# Mutations in a nanobody designed against a bacterial heavy-metal-associated domain-containing protein

Our target is a bacterial heavy-metal-associated domain-containing protein: MKENNISRYAEKKENALMETVVLKVSGMETEKDPKKVRRAAKQFEGVSKVTVNQETGEVEVGFEPPATLNVIKLAIEEEGFTVSE

Our starting nanobody, numbered sequentially along its chain, is: QVQLQESGGGLVQAGGSLRLSCAAAGRTSGIKDVGWFRQAPGKEREFVGTMILKLGLTYYADSVKGRFIISRDNAKNTVYLQMNSLKPEDTAVYYCAADTIIRLTSLRFRYWGQGTQVTVSS

Predicted starting complex, target first:
Amino acid sequence: MKENNISRYAEKKENALMETVVLKVSGMETEKDPKKVRRAAKQFEGVSKVTVNQETGEVEVGFEPPATLNVIKLAIEEEGFTVSE
Amino acid sequence: QVQLQESGGGLVQAGGSLRLSCAAAGRTSGIKDVGWFRQAPGKEREFVGTMILKLGLTYYADSVKGRFIISRDNAKNTVYLQMNSLKPEDTAVYYCAADTIIRLTSLRFRYWGQGTQVTVSS
Repeated sequence: MKENNISRYAEKKENALMETVVLKVSGMETEKDPKKVRRAAKQFEGVSKVTVNQETGEVEVGFEPPATLNVIKLAIEEEGFTVSE
Repeated sequence: QVQLQESGGGLVQAGGSLRLSCAAAGRTSGIKDVGWFRQAPGKEREFVGTMILKLGLTYYADSVKGRFIISRDNAKNTVYLQMNSLKPEDTAVYYCAADTIIRLTSLRFRYWGQGTQVTVSS
């Protein structure tokens, strides 16, 4: 039951590789800033969902390879925001 | 619409160096990722390295890490692959690829060059 069976099994394998992480992002001061954060994260192949809460600074990111958490964080930081742990 | 053209390939002795160029023309302003790939006879195309242009961040396949260096010249719309300490195993057609999505190691790049042959003799 390894690799041969198929769209349903392949789909489950890809979903099992998907990670969801909540980042703490500060510096979102204007009403336009959540969109900048969302755009920065979504530019990578493998990022499927980005949800931004400007009031708490929480940014939920769903992603799978080739995207990694590290490159997503770097892209958000390049836009001028701070990503903390 | 983006057109990519590789140049700089050729015959070189093992241990030698070559620099490949990937020149881009057309609507290049949205390109975010430029990758290098290679294909030896009878083998599948494989990842060599990539550059995320805005970040200047590079990634390399393990087989070339430390020997190959990607750089760019924004004024000329050109990305380079400096290949040092070449081995016969590096013999392949080298392709550059580009996309408006950051593809990293994936083969799903939208734009591809025609390739340039690199032959490393022992």

Every structure here, and every rise or fall in binding, comes from computation and has not been checked by experiment.

Design 1. We begin with the starting nanobody as our template, meaning the best design so far, and change threonine 105 to valine in CDR3. As a result, predicted affinity toward the target is lost. Both side chains only graze the target's Pro66, so the contacts offer no explanation. Valine has a methyl where threonine has a hydroxyl, which suggests that polarity is useful here. We keep threonine.

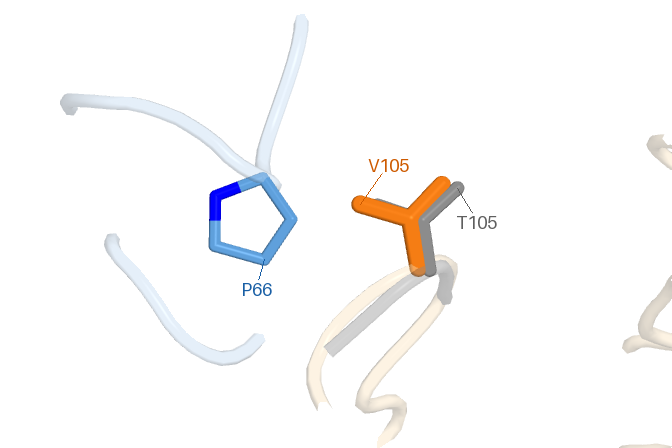
Threonine 105 to valine beside the target's Pro66, with the old side chain in gray, the new one in orange and target residues in blue. Dashes in these pictures mark polar contacts in a single prediction; only those that persist from model to model count as bonds in the text.

Design 2. Next comes arginine 108 to asparagine, also in CDR3, and for binding to the target it is predicted to be beneficial. Arginine forms a salt bridge with the target's Glu45, a loop residue, and asparagine replaces that with a hydrogen bond. The binder's Arg103 already pairs with this glutamate, so a compact, neutral partner may fit better than another long, charged one. This design becomes the template.

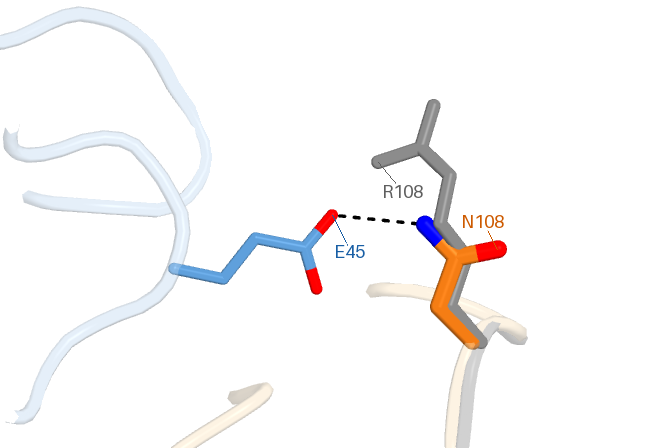
Arginine 108 to asparagine, with the target's Glu45.

Design 3. For the binder carrying leucine 104 to isoleucine, the modelled association is favored over the template. Either CDR3 side chain rests against the target's Pro66, but over in CDR2 the binder's Leu55 now also reaches the target's Leu74. Isoleucine branches closer to the backbone, and that shape may seat the nanobody a little differently. We carry Ile104 forward alongside Asn108.

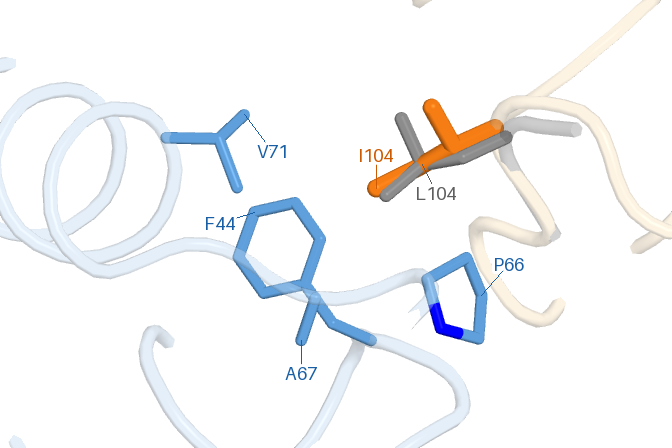
Leucine 104 to isoleucine, with the target's Phe44, Pro66, Ala67 and Val71.

Design 4. We stay at this position and examine isoleucine 104 to aspartate, and the result is a large predicted loss relative to the template. Isoleucine lies against the target's Pro66, whereas with aspartate the binder cannot be placed reliably at all. A charged group is probably costly on this nonpolar patch, where it would shed water without finding a partner. Ile104 stays.

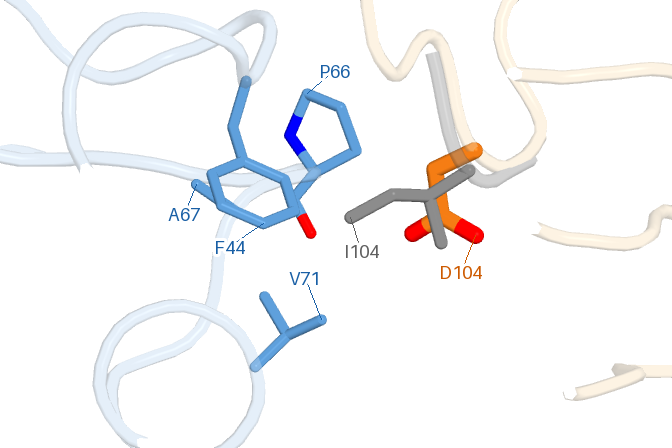
Isoleucine 104 to aspartate, overlaid on the template's pose, with the target's Phe44, Pro66, Ala67 and Val71.

Design 5. When we change isoleucine 102 to tyrosine in CDR3, much of the predicted affinity is lost. Tyrosine keeps the backbone-to-backbone hydrogen bonds with the target's Gln43 and Glu45, and still lies against Gln43 and Phe44. Elsewhere, the binder's Ile101 lets go of Glu45, while its Leu57 meets the target's Leu74. The bulky ring may be shifting the fit around it, and we keep isoleucine.

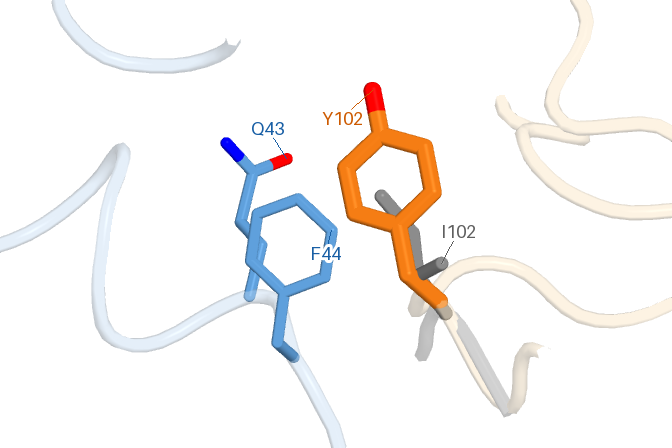
Isoleucine 102 to tyrosine, with the target's Gln43 and Phe44.

Design 6. Over in CDR2, tyrosine 59 to arginine is predicted to be strongly detrimental to binding. In the template, tyrosine just brushes Val71 on a target helix, and arginine brushes both Val71 and Thr68. Such faint contacts hardly account for so large an effect, although a positive charge may be unwelcome beside a nonpolar valine. The template stands.

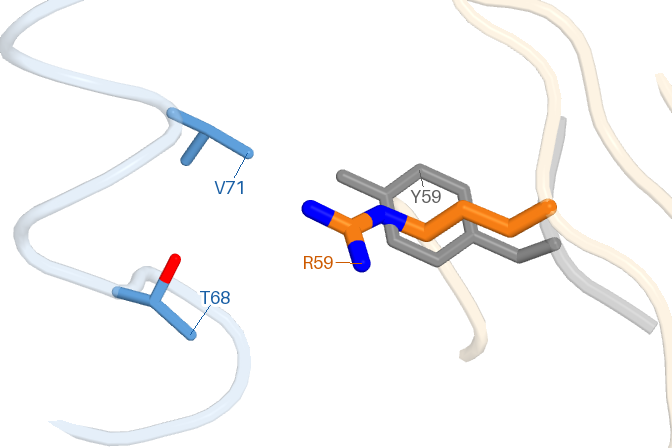
Tyrosine 59 to arginine, with the target's Thr68 and Val71.

Design 7. With leucine 55 to phenylalanine, again in CDR2, the computed association is disfavored relative to the template. Leucine sits against the target's helix at Leu74 and Glu78, and phenylalanine touches both and adds Ala75. So touching more of the target need not help. Perhaps the rigid, flat ring follows this surface less comfortably than leucine, which we retain.

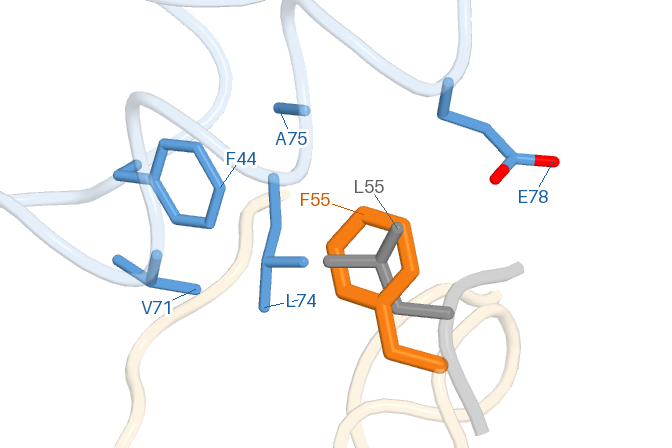
Leucine 55 to phenylalanine, with the target's Phe44, Val71, Leu74, Ala75 and Glu78.

Design 8. Back in CDR3 we examine threonine 105 to aspartate, and the result is a predicted gain over the template. Aspartate, like threonine, only skims the target's Pro66, so no new contact explains it. Taken with the valine result, this suggests a position that likes a polar side chain, perhaps because it faces water or helps shape the loop. Asp105 joins Ile104 and Asn108 in the template.

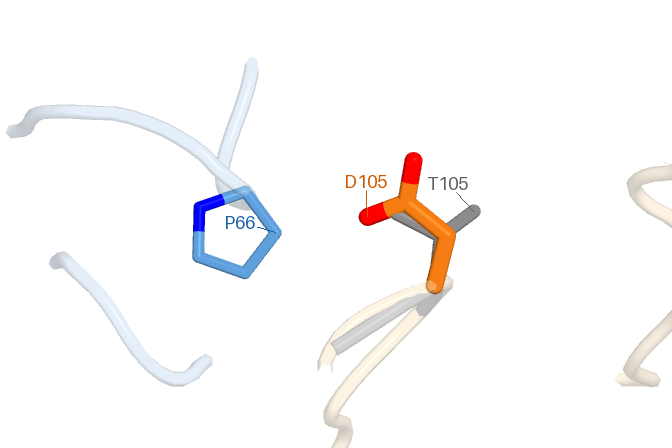
Threonine 105 to aspartate, with the target's Pro66.

Design 9. As a result of changing arginine 103 to tryptophan, predicted affinity falls sharply. This CDR3 arginine lies along the target's Glu45 and forms a salt bridge with it, and with tryptophan no dependable binding arrangement emerges. The mutation removes a charge and adds a broad ring, and this design alone cannot tell us which matters more. We keep arginine.

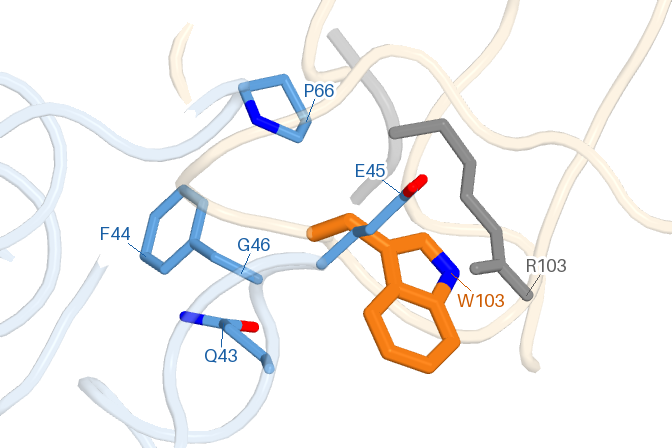
Arginine 103 to tryptophan, overlaid on the template's pose, with the target's Gln43, Phe44, Glu45, Gly46 and Pro66.

Design 10. For binding to the target, asparagine 108 to glycine is expected to be highly detrimental. In the template, asparagine both hydrogen-bonds to the target's Glu45 and nestles against it, while glycine makes no lasting contact. The earlier gain at this position therefore seems to involve more than shedding arginine's bulk. A polar side chain appears to be needed, and glycine may also loosen the loop. Asn108 remains.

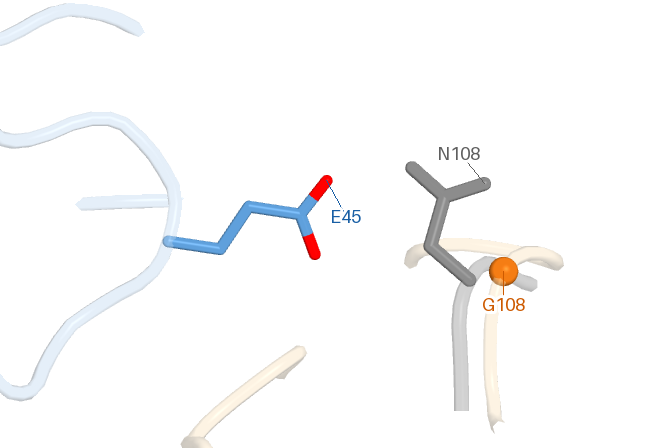
Asparagine 108 to glycine, with the target's Glu45.

Design 11. For the binder carrying tyrosine 59 to phenylalanine, the predicted association is on par with the template. Without the hydroxyl, the ring settles against the target's Val71, which tyrosine only grazes. The hydroxyl seems dispensable, yet the closer contact brings no clear benefit, so we stay with tyrosine.

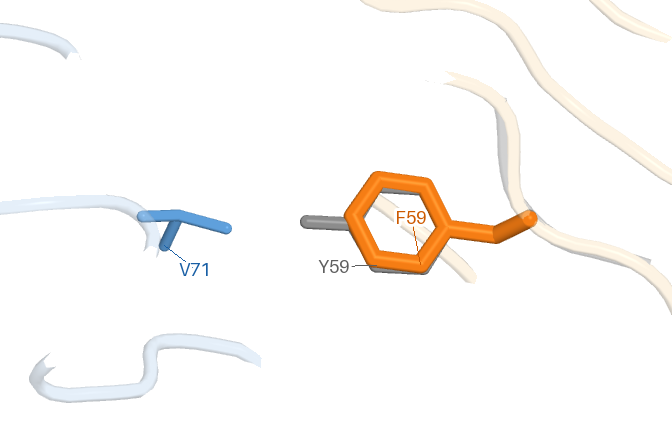
Tyrosine 59 to phenylalanine, with the target's Val71.

Design 12. Now we examine lysine 54 to arginine in CDR2, and the computed result is rough parity with the template. Lysine leans on the target's Glu78 and forms a salt bridge with Glu79. Arginine does the same and also bridges to Glu78. Either positive side chain seems to satisfy this acidic stretch of helix, and the added bridge may be largely offset by the cost of displacing water. Lys54 stays.

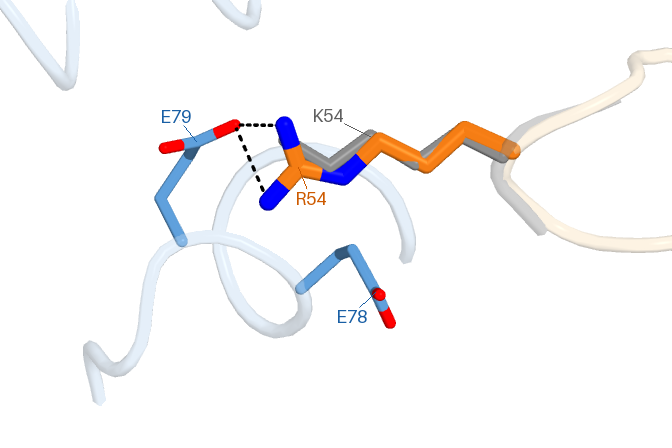
Lysine 54 to arginine, with the target's Glu78 and Glu79.

Design 13. We change isoleucine 104 to leucine, restoring the original residue, and predicted affinity is lost. Leucine still meets the target's Pro66, but the binder's Leu55 loses its contact with the target's Leu74. This mirrors design 3, now with Asp105 present, and supports the idea that side-chain shape in CDR3 influences how CDR2 sits. We keep isoleucine.

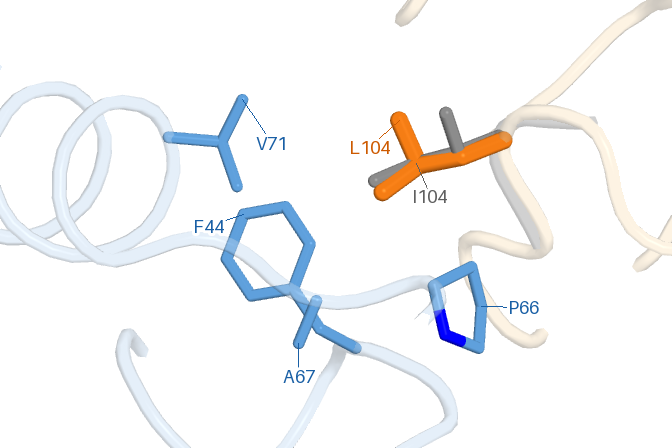
Isoleucine 104 to leucine, with the target's Phe44, Pro66, Ala67 and Val71.

Design 14. Tyrosine 59 to isoleucine is predicted to be about neutral for binding. Isoleucine makes the same glancing contact with the target's Val71, and elsewhere the binder's Ser106 comes to rest against the target's Pro66. An aromatic ring is apparently optional here, which makes charge a plausible reason for the loss with arginine. The template is unchanged.

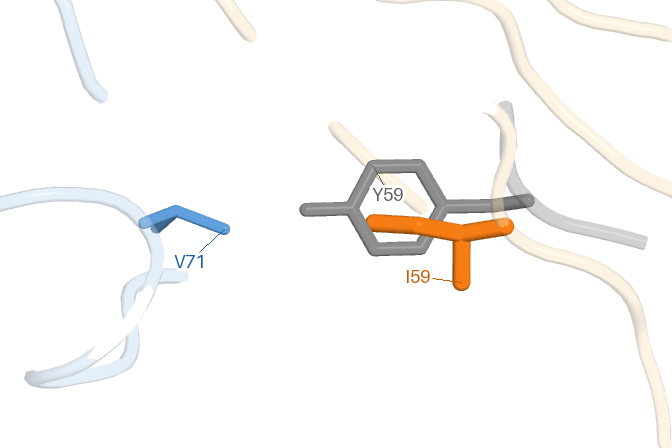
Tyrosine 59 to isoleucine, with the target's Val71.

Design 15. With serine 106 to proline in CDR3, the modelled association is heavily disfavored relative to the template. Serine hydrogen-bonds to the target's Glu45, whereas the proline variant finds no convincing position on the target. Proline has neither a hydroxyl nor a backbone NH to donate, and it restricts the backbone, so both the lost bond and a distorted loop could contribute. We keep serine.

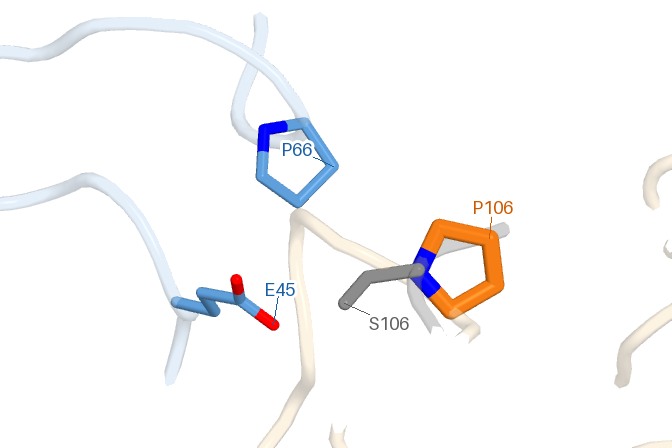
Serine 106 to proline, overlaid on the template's pose, with the target's Glu45 and Pro66.

Design 16. We examine arginine 103 to asparagine, and the result is a large predicted loss relative to the template. Arginine offers the target's Glu45 a salt bridge and a long side chain to lie against, and with asparagine the complex cannot be modelled with confidence. Since a small polar residue and a large aromatic one both fare badly, arginine's combination of reach and charge probably matters. The very swap that helps at position 108 is harmful here, and Arg103 stays.

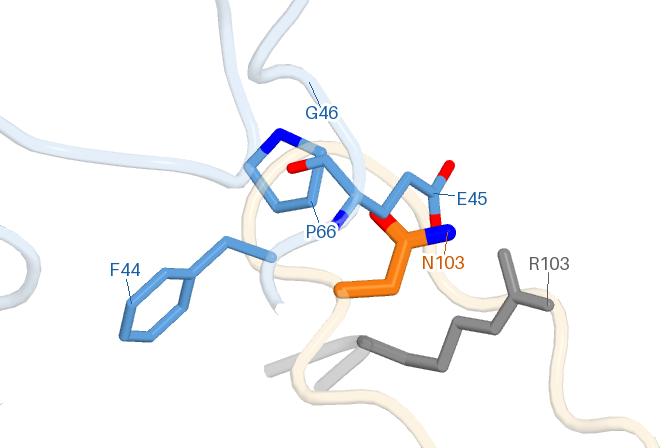
Arginine 103 to asparagine, overlaid on the template's pose, with the target's Phe44, Glu45, Gly46 and Pro66.

That leaves design 8 as the best overall. It carries leucine 104 to isoleucine, threonine 105 to aspartate and arginine 108 to asparagine, all in CDR3. Its interface is modelled with confidence, and it is predicted to bind far better than the starting nanobody.

Here is its sequence: QVQLQESGGGLVQAGGSLRLSCAAAGRTSGIKDVGWFRQAPGKEREFVGTMILKLGLTYYADSVKGRFIISRDNAKNTVYLQMNSLKPEDTAVYYCAADTIIRIDSLNFRYWGQGTQVTVSS

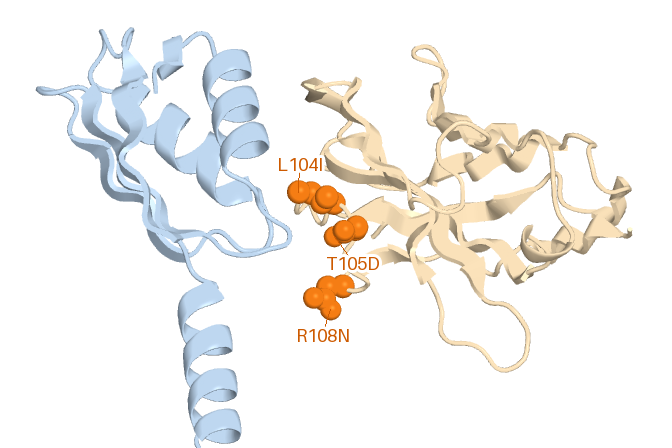
The whole final complex, with the target in pale blue, the binder in pale orange and the side chains that differ from the start as orange spheres.

So what does this target want from a binder? The predictions favor a CDR3 gathered around the target's Glu45, with a long, positive arginine at 103, a small hydrogen-bonding serine at 106 and a compact, polar asparagine at 108. The binder's Ile101 lies against that same glutamate, and its Ile102 pairs backbone to backbone with the target's Gln43 and Glu45 while touching Phe44. Against the target's Pro66, they favor a branched, nonpolar isoleucine at 104, followed by a polar residue at 105, where aspartate is the best of those tried.

On the target's helix, the predictions favor leucine at binder position 55 against Leu74 and Glu78, and either lysine or arginine at 54 to pair with Glu79. Position 59 accepts tyrosine, phenylalanine or isoleucine about equally.

They argue against aromatic rings at binder positions 55, 102 and 103, aspartate at 104, arginine at 59, valine at 105, and any of the tested changes that strip Glu45 of a partner at 103, 106 or 108. In these models, suitable shape and well-placed charge count for more than simply adding contacts.